Student: The target is a DUF2007 domain-containing protein from Phocaeicola paurosaccharolyticus: MTLKSLPQMQNSYQLAILKSILDDEEIPYFVRNENLSAAYGFIPDFQEELQVSEENYDRAIEIIKKGFPEITIE

The starting binder is a nanobody: QVQLQESGGGLVQPGGSLRLSCTASESLSNFLIMGWYRQISGKERELVARILKYLDLKDYSDSVKGRFTITRDNTKNTVYLQMNSLKRGDTAVYYCNAFGREGGRLESIWGQGTQVTVSS

In silico complex, binder last:
């Protein structure tokens, strides 16, 4: 099973909204806090890196593209 | 097919207020996110505010925090944007956006836009 990182959200409200949608869509996600502790000395939730399985990646990206259209995804 | 109808735009002096309305042709319960975006002439469309369906979670751009308030009224299928302390830089076309399920697919739906002009 290969995990893929989702685009990082810009604030805690965006992140909370994305997590709620992923839960509603029954898309399992995993939280990774890589690089956050170096910036703050603790880990704020909005800078969490979310990962999903390769199987769910395209669905998760579609949610981000359509639900957060101001976020540019390459 | 779901449609969004914006209203409430117009001409206002700096420091003034306007309230935008966005009414959906179907229940707001079908949408996960409702929001407002704007396009300032010559610029890309940008987020103004969004609100999550089930929680009182609201996300505002930094440029409008403390001045604008997004609310929803499920009984009227309407989302509002209260715009206070308007500035000339708020002049833009404002678009309503809804994201949710329609016909088993996740869809993003846009209104046609309403012009807000802040000028003395």
């Amino acid at each position: 099973m290969t995990l893929k990182s989702l685009p990082q959200m810009q604030n805690s409200y965006q992140l909370a909204i994305l997590k709620s949608i992923l839960d509603d869509e029954e898309i399992p996600y995993f939280v990774r806090n890589e690089n956050l502790s170096a910036a703050y000395g603790f880990i704020p939730d909005f800078q969490e890196e979310l990962q999903v399985s390769e199987e769910n990646y395209d669905r998760a990206i579609e949610i981000i593209k359509k639900g957060f259209p101001e976020i540019t995804i390459e | 097919q779901v449609q969004l109808q914006e209203s409430g735009g117009g001409l206002v002096q700096p420091g003034g207020s306007l309230r935008l309305s966005c009414t959906a042709s179907e229940s707001l319960s079908n949408f996960l996110i409702m929001g407002w975006y704007r396009q300032i002439s010559g610029k890309e469309r940008e987020l103004v505010a969004r609100i999550l369906k089930y929680l009182d979670l609201k996300d505002y751009s930094d440029s409008v925090k403390g001045r604008f308030t997004i609310t929803r009224d499920n009984t009227k299928n309407t989302v509002y944007l209260q715009m206070n302390s308007l500035k000339r830089g708020d002049t833009a076309v404002y678009y309503c956006n809804a994201f949710g399920r329609e016909g088993g697919r996740l869809e993003s739906i846009w209104g046609q836009g309403t012009q807000v002009t802040v000028s003395s």

Where do they meet?

Tutor: Numbering sequentially along each chain, the site has a hydrophobic patch of Ile17, Ile21, Ile63 and Phe68, alongside charged Asp24, Glu25, Lys66 and Glu70. All three binder CDR loops and some framework residues touch it. Every structure and outcome here is computed, with no binding measured.

Student: Would swapping the starting design for L32I+L57F+D59F+S108G improve predicted binding?

Tutor: No, it's a lateral change. Both new phenylalanines rest against target Tyr13, but the binder gives up hydrogen bonds to target Asn11 and Lys66, and Ile32 only grazes target Ile21. Gains and losses may cancel.

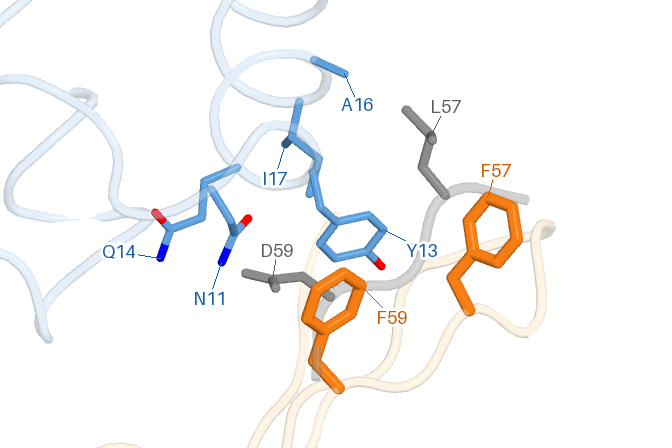
D59F and L57F near target Asn11, Tyr13 and Ile17, with old side chains gray, new ones orange and target residues blue. Dashes in these pictures mark polar contacts in a single prediction; only those that persist from model to model count as bonds in the text.

Student: Would L32I+R50Y+L57Y+D59Y bind any differently from the running best?

Tutor: Yes, far more weakly in the prediction. Binder Arg50 lies against target Ile17 and Phe68 and forms a salt bridge with Glu70, whereas Tyr50 hardly makes contact. Binder Tyr59 also loses its hold, so the damage may be shared.

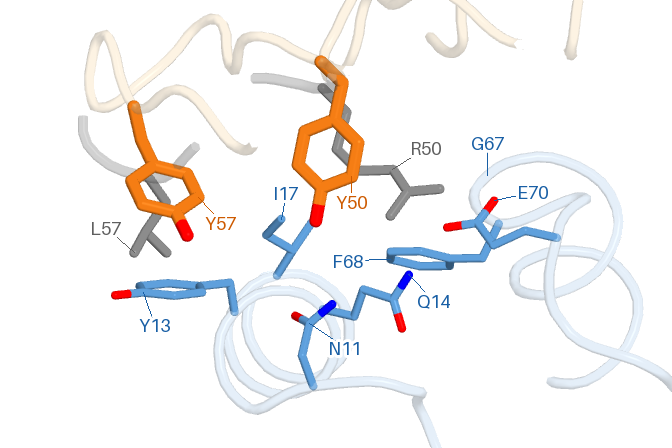
R50Y and L57Y with target Tyr13, Ile17, Phe68 and Glu70.

Student: Would L32N+R50Y+Y54H+L106H bind better or worse?

Tutor: It is predicted to bind far worse, with no reliable placement on the target. Arg50 is gone again, and two binder leucines that cover target Ile21 and Ile63 become polar. Either loss could matter.

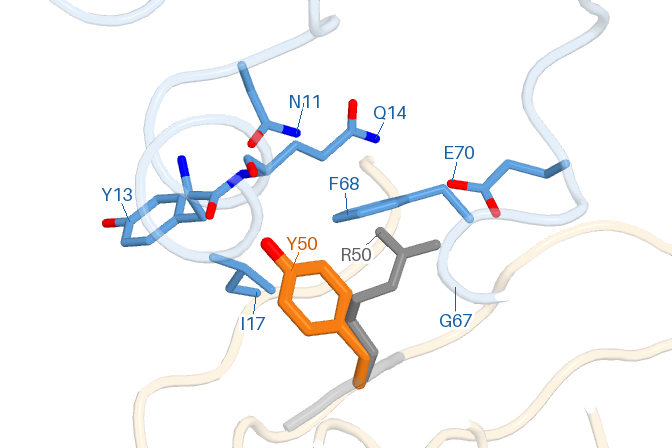
R50Y, laid onto the earlier design's pose, near target Ile17, Phe68 and Glu70.

Student: Would L57M+F99R bind less well than the running best?

Tutor: Yes, far less well by prediction, and its pose is uncertain. Binder Phe99 sits against target Ile63, Lys66 and Gly67. Arginine there would put a positive charge beside a hydrophobic side chain and a lysine, a plausible cause, though not an isolated one.

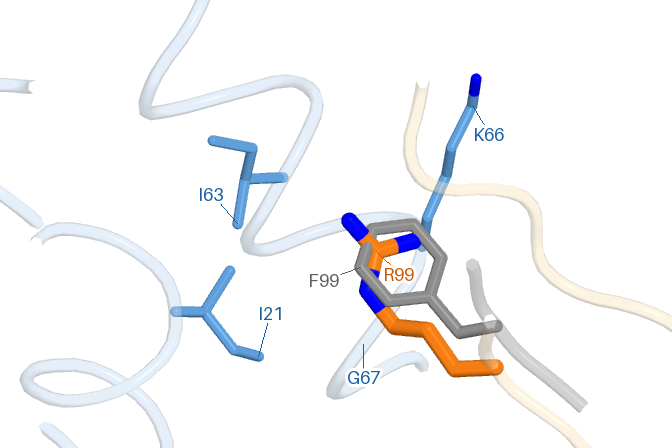
F99R with target Ile21, Ile63, Lys66 and Gly67.

Student: Does binding survive Y54K+K58G intact?

Tutor: Yes, predicted binding is about the same. In CDR2, Tyr54 only brushes target Asp24, while Lys54 forms a salt bridge with it. However, binder Leu57, next to the new glycine, loses target Ala16 and Ile17, perhaps offsetting that gain.

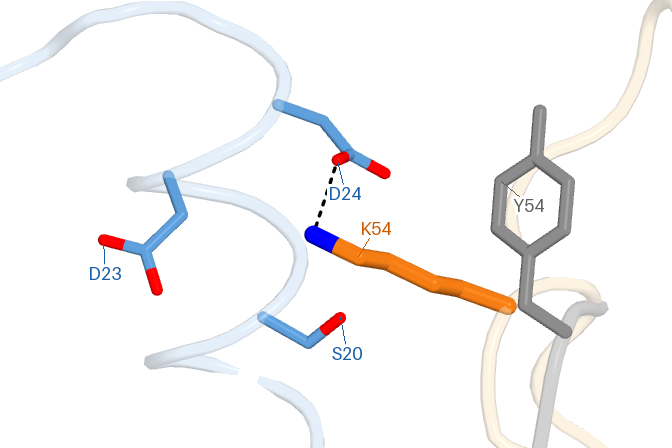
Y54K beside target Ser20, Asp23 and Asp24.

Student: Would moving to L32A+I33W+D59G+S108G improve our hit?

Tutor: No, it's a large predicted setback, with no dependable pose. Binder Ile33 nestles among target Ile17, Ile21, Gly67 and Phe68, where tryptophan may be too bulky. The other replacements all trim away side chains that touch the target.

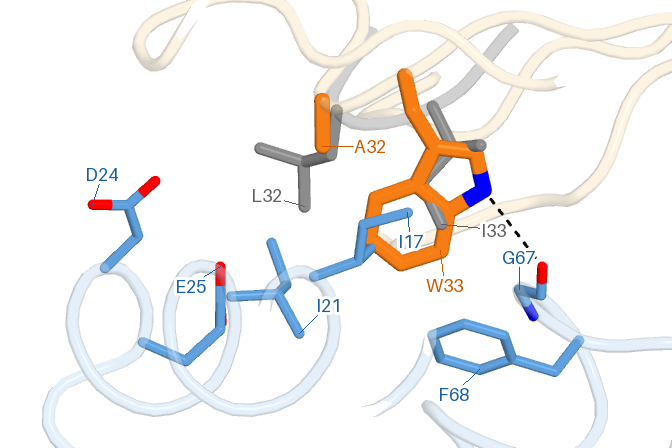
I33W and L32A with target Ile17, Ile21, Gly67 and Phe68.

Student: Would E107D make the binder behave any differently?

Tutor: No, modelled binding is essentially unchanged. The shorter CDR3 acid turns a glancing contact with target Lys66 into a salt bridge, and binder Arg50 gains a hydrogen bond to the target's Gly67 backbone. Such polar contacts compete with water, which may explain the lack of benefit.

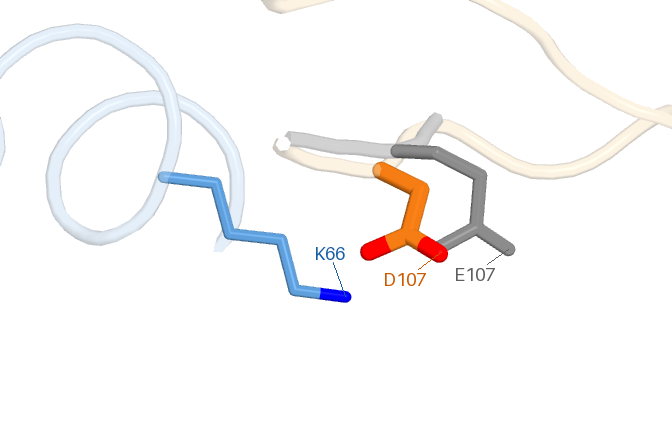
E107D beside target Lys66.

Student: Would I33T+L57M+L106M+S108P bind better or worse?

Tutor: Neither; the prediction is about level. Binder Thr33 loosens its contact with target Ile17 and Ile21, but the methionines preserve much of what the leucines do, including the backbone hydrogen bond from position 106 to target Lys66. Binder Pro108 still leans on that lysine.

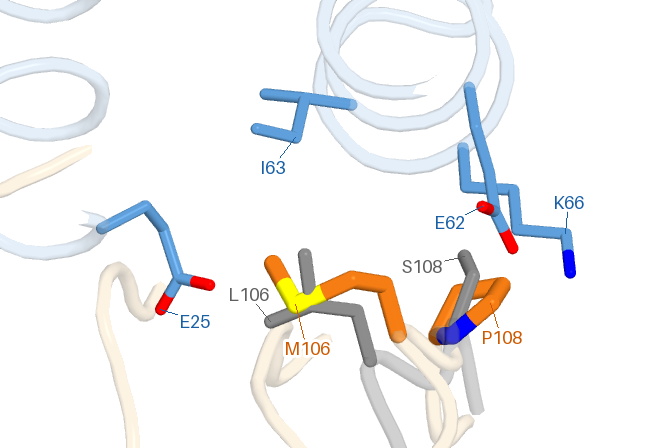
L106M and S108P with target Glu25, Ile63 and Lys66.

Student: Would I33L+L52I bind less well?

Tutor: No, it is expected to bind about as well. Binder Leu33 reaches the same target residues as isoleucine. Binder Ile52 settles against target Ile17 as Arg50 loses that contact, so hydrophobic coverage seems similar.

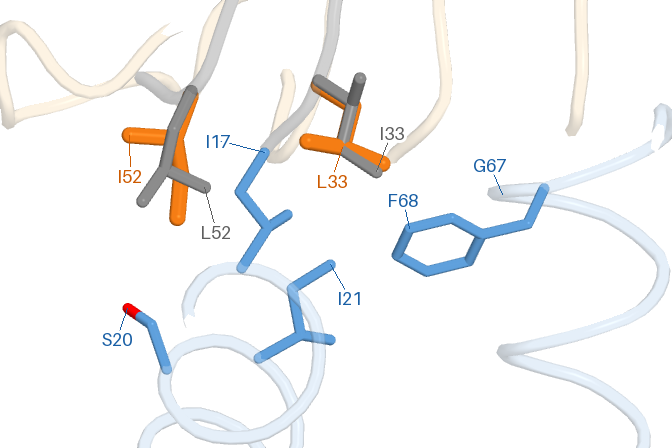
I33L and L52I with target Ile17, Ser20, Ile21 and Phe68.

Student: Does binding come through L32W+I33T+D59P+L106G intact?

Tutor: No, predicted binding weakens. Binder Trp32 keeps target Ile21, adds Glu25 and hydrogen-bonds to Asp24. But binder Thr33 and Gly106 retain little contact, and Pro59 loses the hydrogen bond to target Asn11. Those losses probably outweigh the additions.

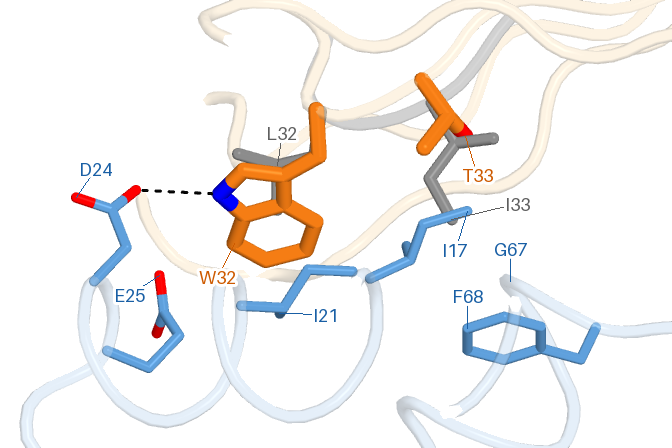
L32W and I33T with target Ile17, Ile21, Asp24 and Glu25.

Student: Would swapping the running best for Y54K+L57I be an improvement?

Tutor: Yes, a large predicted one, and it replaces the starting design as the running best. Binder Lys54 pairs with target Asp24, while Ile57 shifts from target Ala16 and Ile17 to Tyr13 and Ile17. The same salt bridge brings no net gain alongside K58G, so packing at position 57 may matter, alone or together with it.

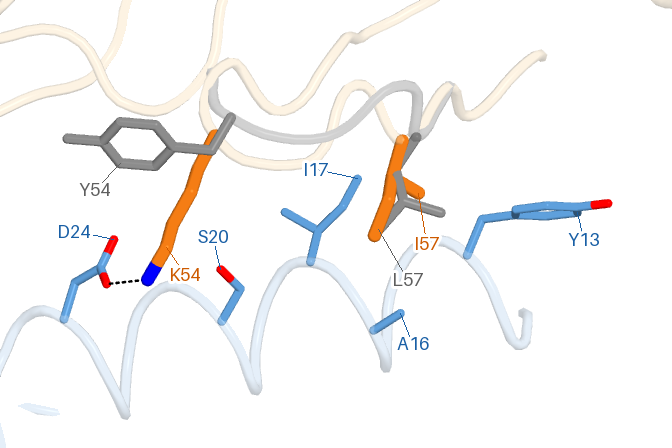
L57I and Y54K with target Tyr13, Ala16, Ile17 and Asp24.

Student: Would adding L106Q+S108R change how it binds?

Tutor: Yes, computed binding is far weaker, with no trustworthy pose. Binder Leu106 covers target Ile63, and both original residues engage target Lys66. Glutamine is less suited to hydrophobic packing, and arginine may repel the lysine, but their effects can't be separated.

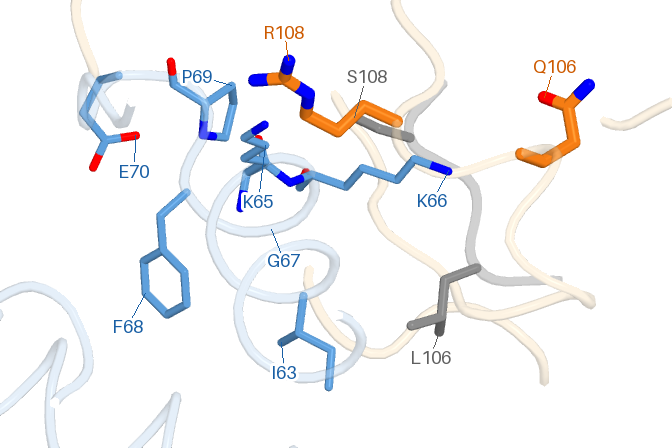
L106Q and S108R, laid onto the earlier design's pose, near target Ile63, Lys66 and Pro69.

Student: Would I33V+L52V bind better or worse than the running best?

Tutor: Worse, as modelled. Binder Val52 still meets target Ile17, but Val33 keeps only target Ile21, losing Ile17, Gly67 and Phe68. Hydrogen bonds from binder Arg50 and Asp59 also disappear. Since an earlier design tolerates Thr33, shrinking both positions together may be the trouble.

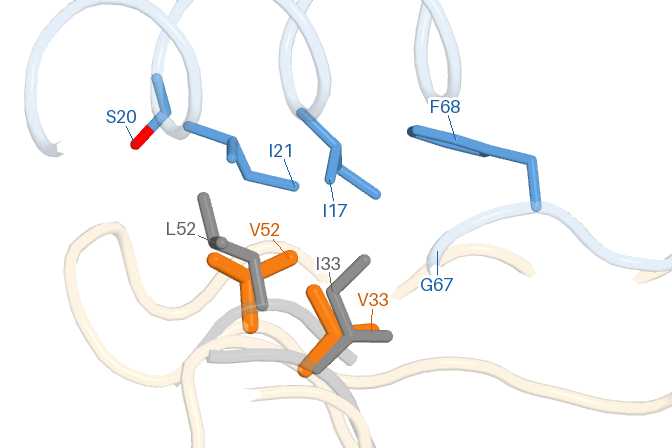
I33V and L52V with target Ile17, Ile21, Gly67 and Phe68.

Student: Would D59E+F99L bind less well?

Tutor: No, about as well by prediction. The longer binder Glu59 keeps target Asn11 and Tyr13 and also reaches Gln14. Binder Leu99 retains target Lys66 and Gly67 but loses Ile21 and Ile63, so the replacements may offset each other.

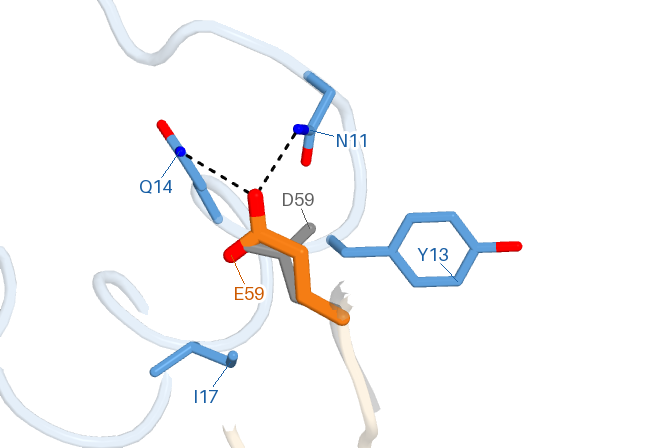
D59E with target Asn11, Tyr13 and Gln14.

Student: Does binding survive G100L intact?

Tutor: Yes, and it is predicted to improve, so Leu100 joins the running best. Neither residue at this CDR3 position steadily touches the target, so direct contacts don't explain it. Leucine may restrict the loop's shape, and binder Arg105 no longer sits near the like charge of target Lys66.

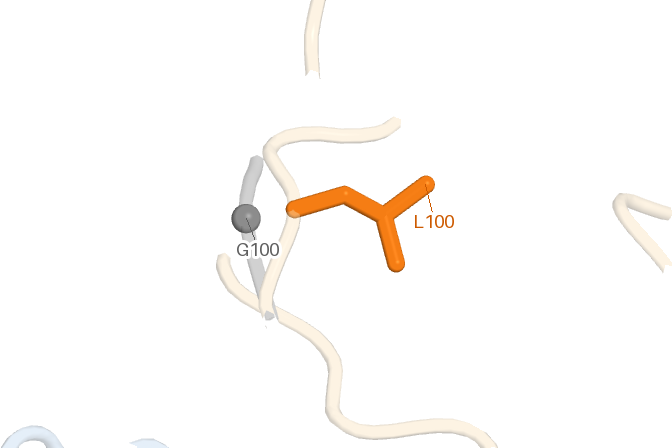
G100L, with no target residue close enough to draw.

Student: Would adopting L32Y+M34I+K53I+G103R improve our hit?

Tutor: Yes, it's a predicted improvement, and all four are carried forward. Binder Leu32 by now only skims target Ile21, whereas Tyr32 lies against target Ile21, Asp24 and Glu25 and hydrogen-bonds to Glu25. A ring with a hydroxyl plausibly suits this boundary between hydrophobic and acidic surface. The other replacements make no lasting contact but could contribute indirectly.

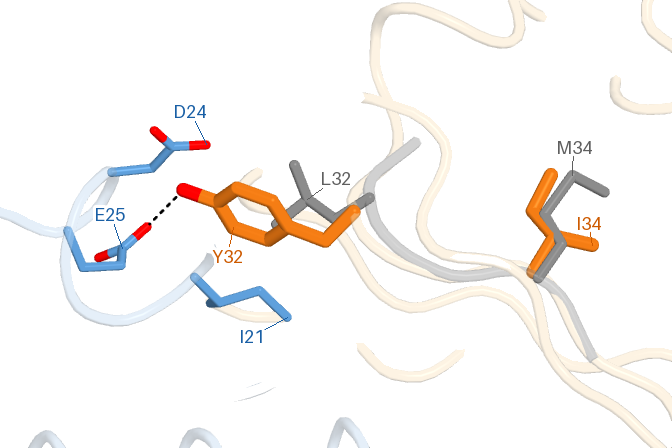
L32Y and M34I with target Ile21, Asp24 and Glu25.

Student: Would E102R+R105E bind any differently?

Tutor: No, essentially no differently in the prediction, so the running best stays. Neither CDR3 position holds a target contact before or after, which may be why exchanging their charges matters little.

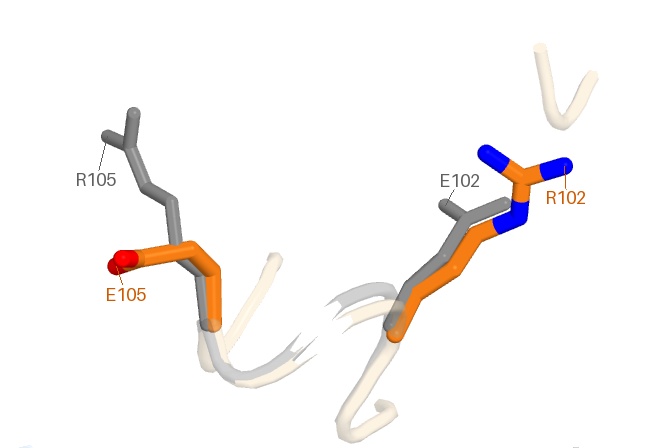
E102R and R105E, with no target residue near enough to show.

Student: Which design is best overall?

Tutor: The one carrying L32Y+M34I+K53I+Y54K+L57I+G100L+G103R, predicted to bind far better than the start, with a confidently modelled interface: QVQLQESGGGLVQPGGSLRLSCTASESLSNFYIIGWYRQISGKERELVARILIKLDIKDYSDSVKGRFTITRDNTKNTVYLQMNSLKRGDTAVYYCNAFLRERGRLESIWGQGTQVTVSS

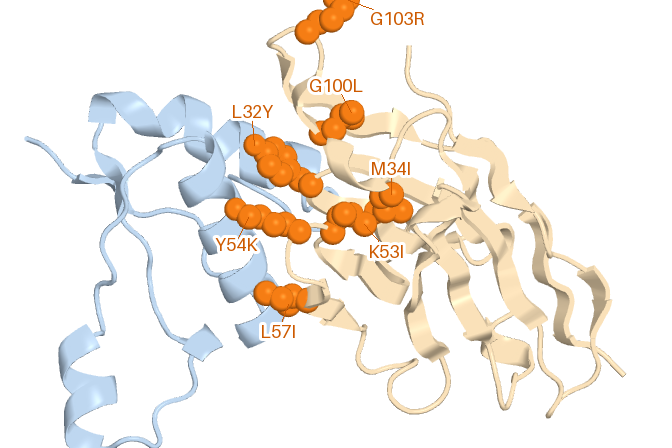
The whole final complex, with the target pale blue, the binder pale orange and side chains that differ from the start as orange spheres.

Student: What does this target want from a binder?

Tutor: The predictions favor covering its hydrophobic patch with well-fitted nonpolar side chains, here binder Ile33, Leu52, Ile57, Phe99 and Leu106. Around that patch they favor complementary partners: binder Arg50 for target Glu70, Lys54 for target Asp24, Tyr32 and Arg101 for target Glu25, and Asp59 for target Asn11 and Gln14, though position 59 tolerates alternatives. Binder framework residues Tyr37, Leu47 and Trp110 cover target Pro69 and Glu70, and leucine is preferred to glycine at binder position 100 despite making no steady contact.

They disfavor designs that replace binder Arg50 with tyrosine, put tryptophan at 33, shrink 33 and 52 together, put glycine or a polar residue at 106, or bring arginine to 99 or 108 beside target Lys66. Each of those warnings comes from combined replacements, so the individual causes remain inferences.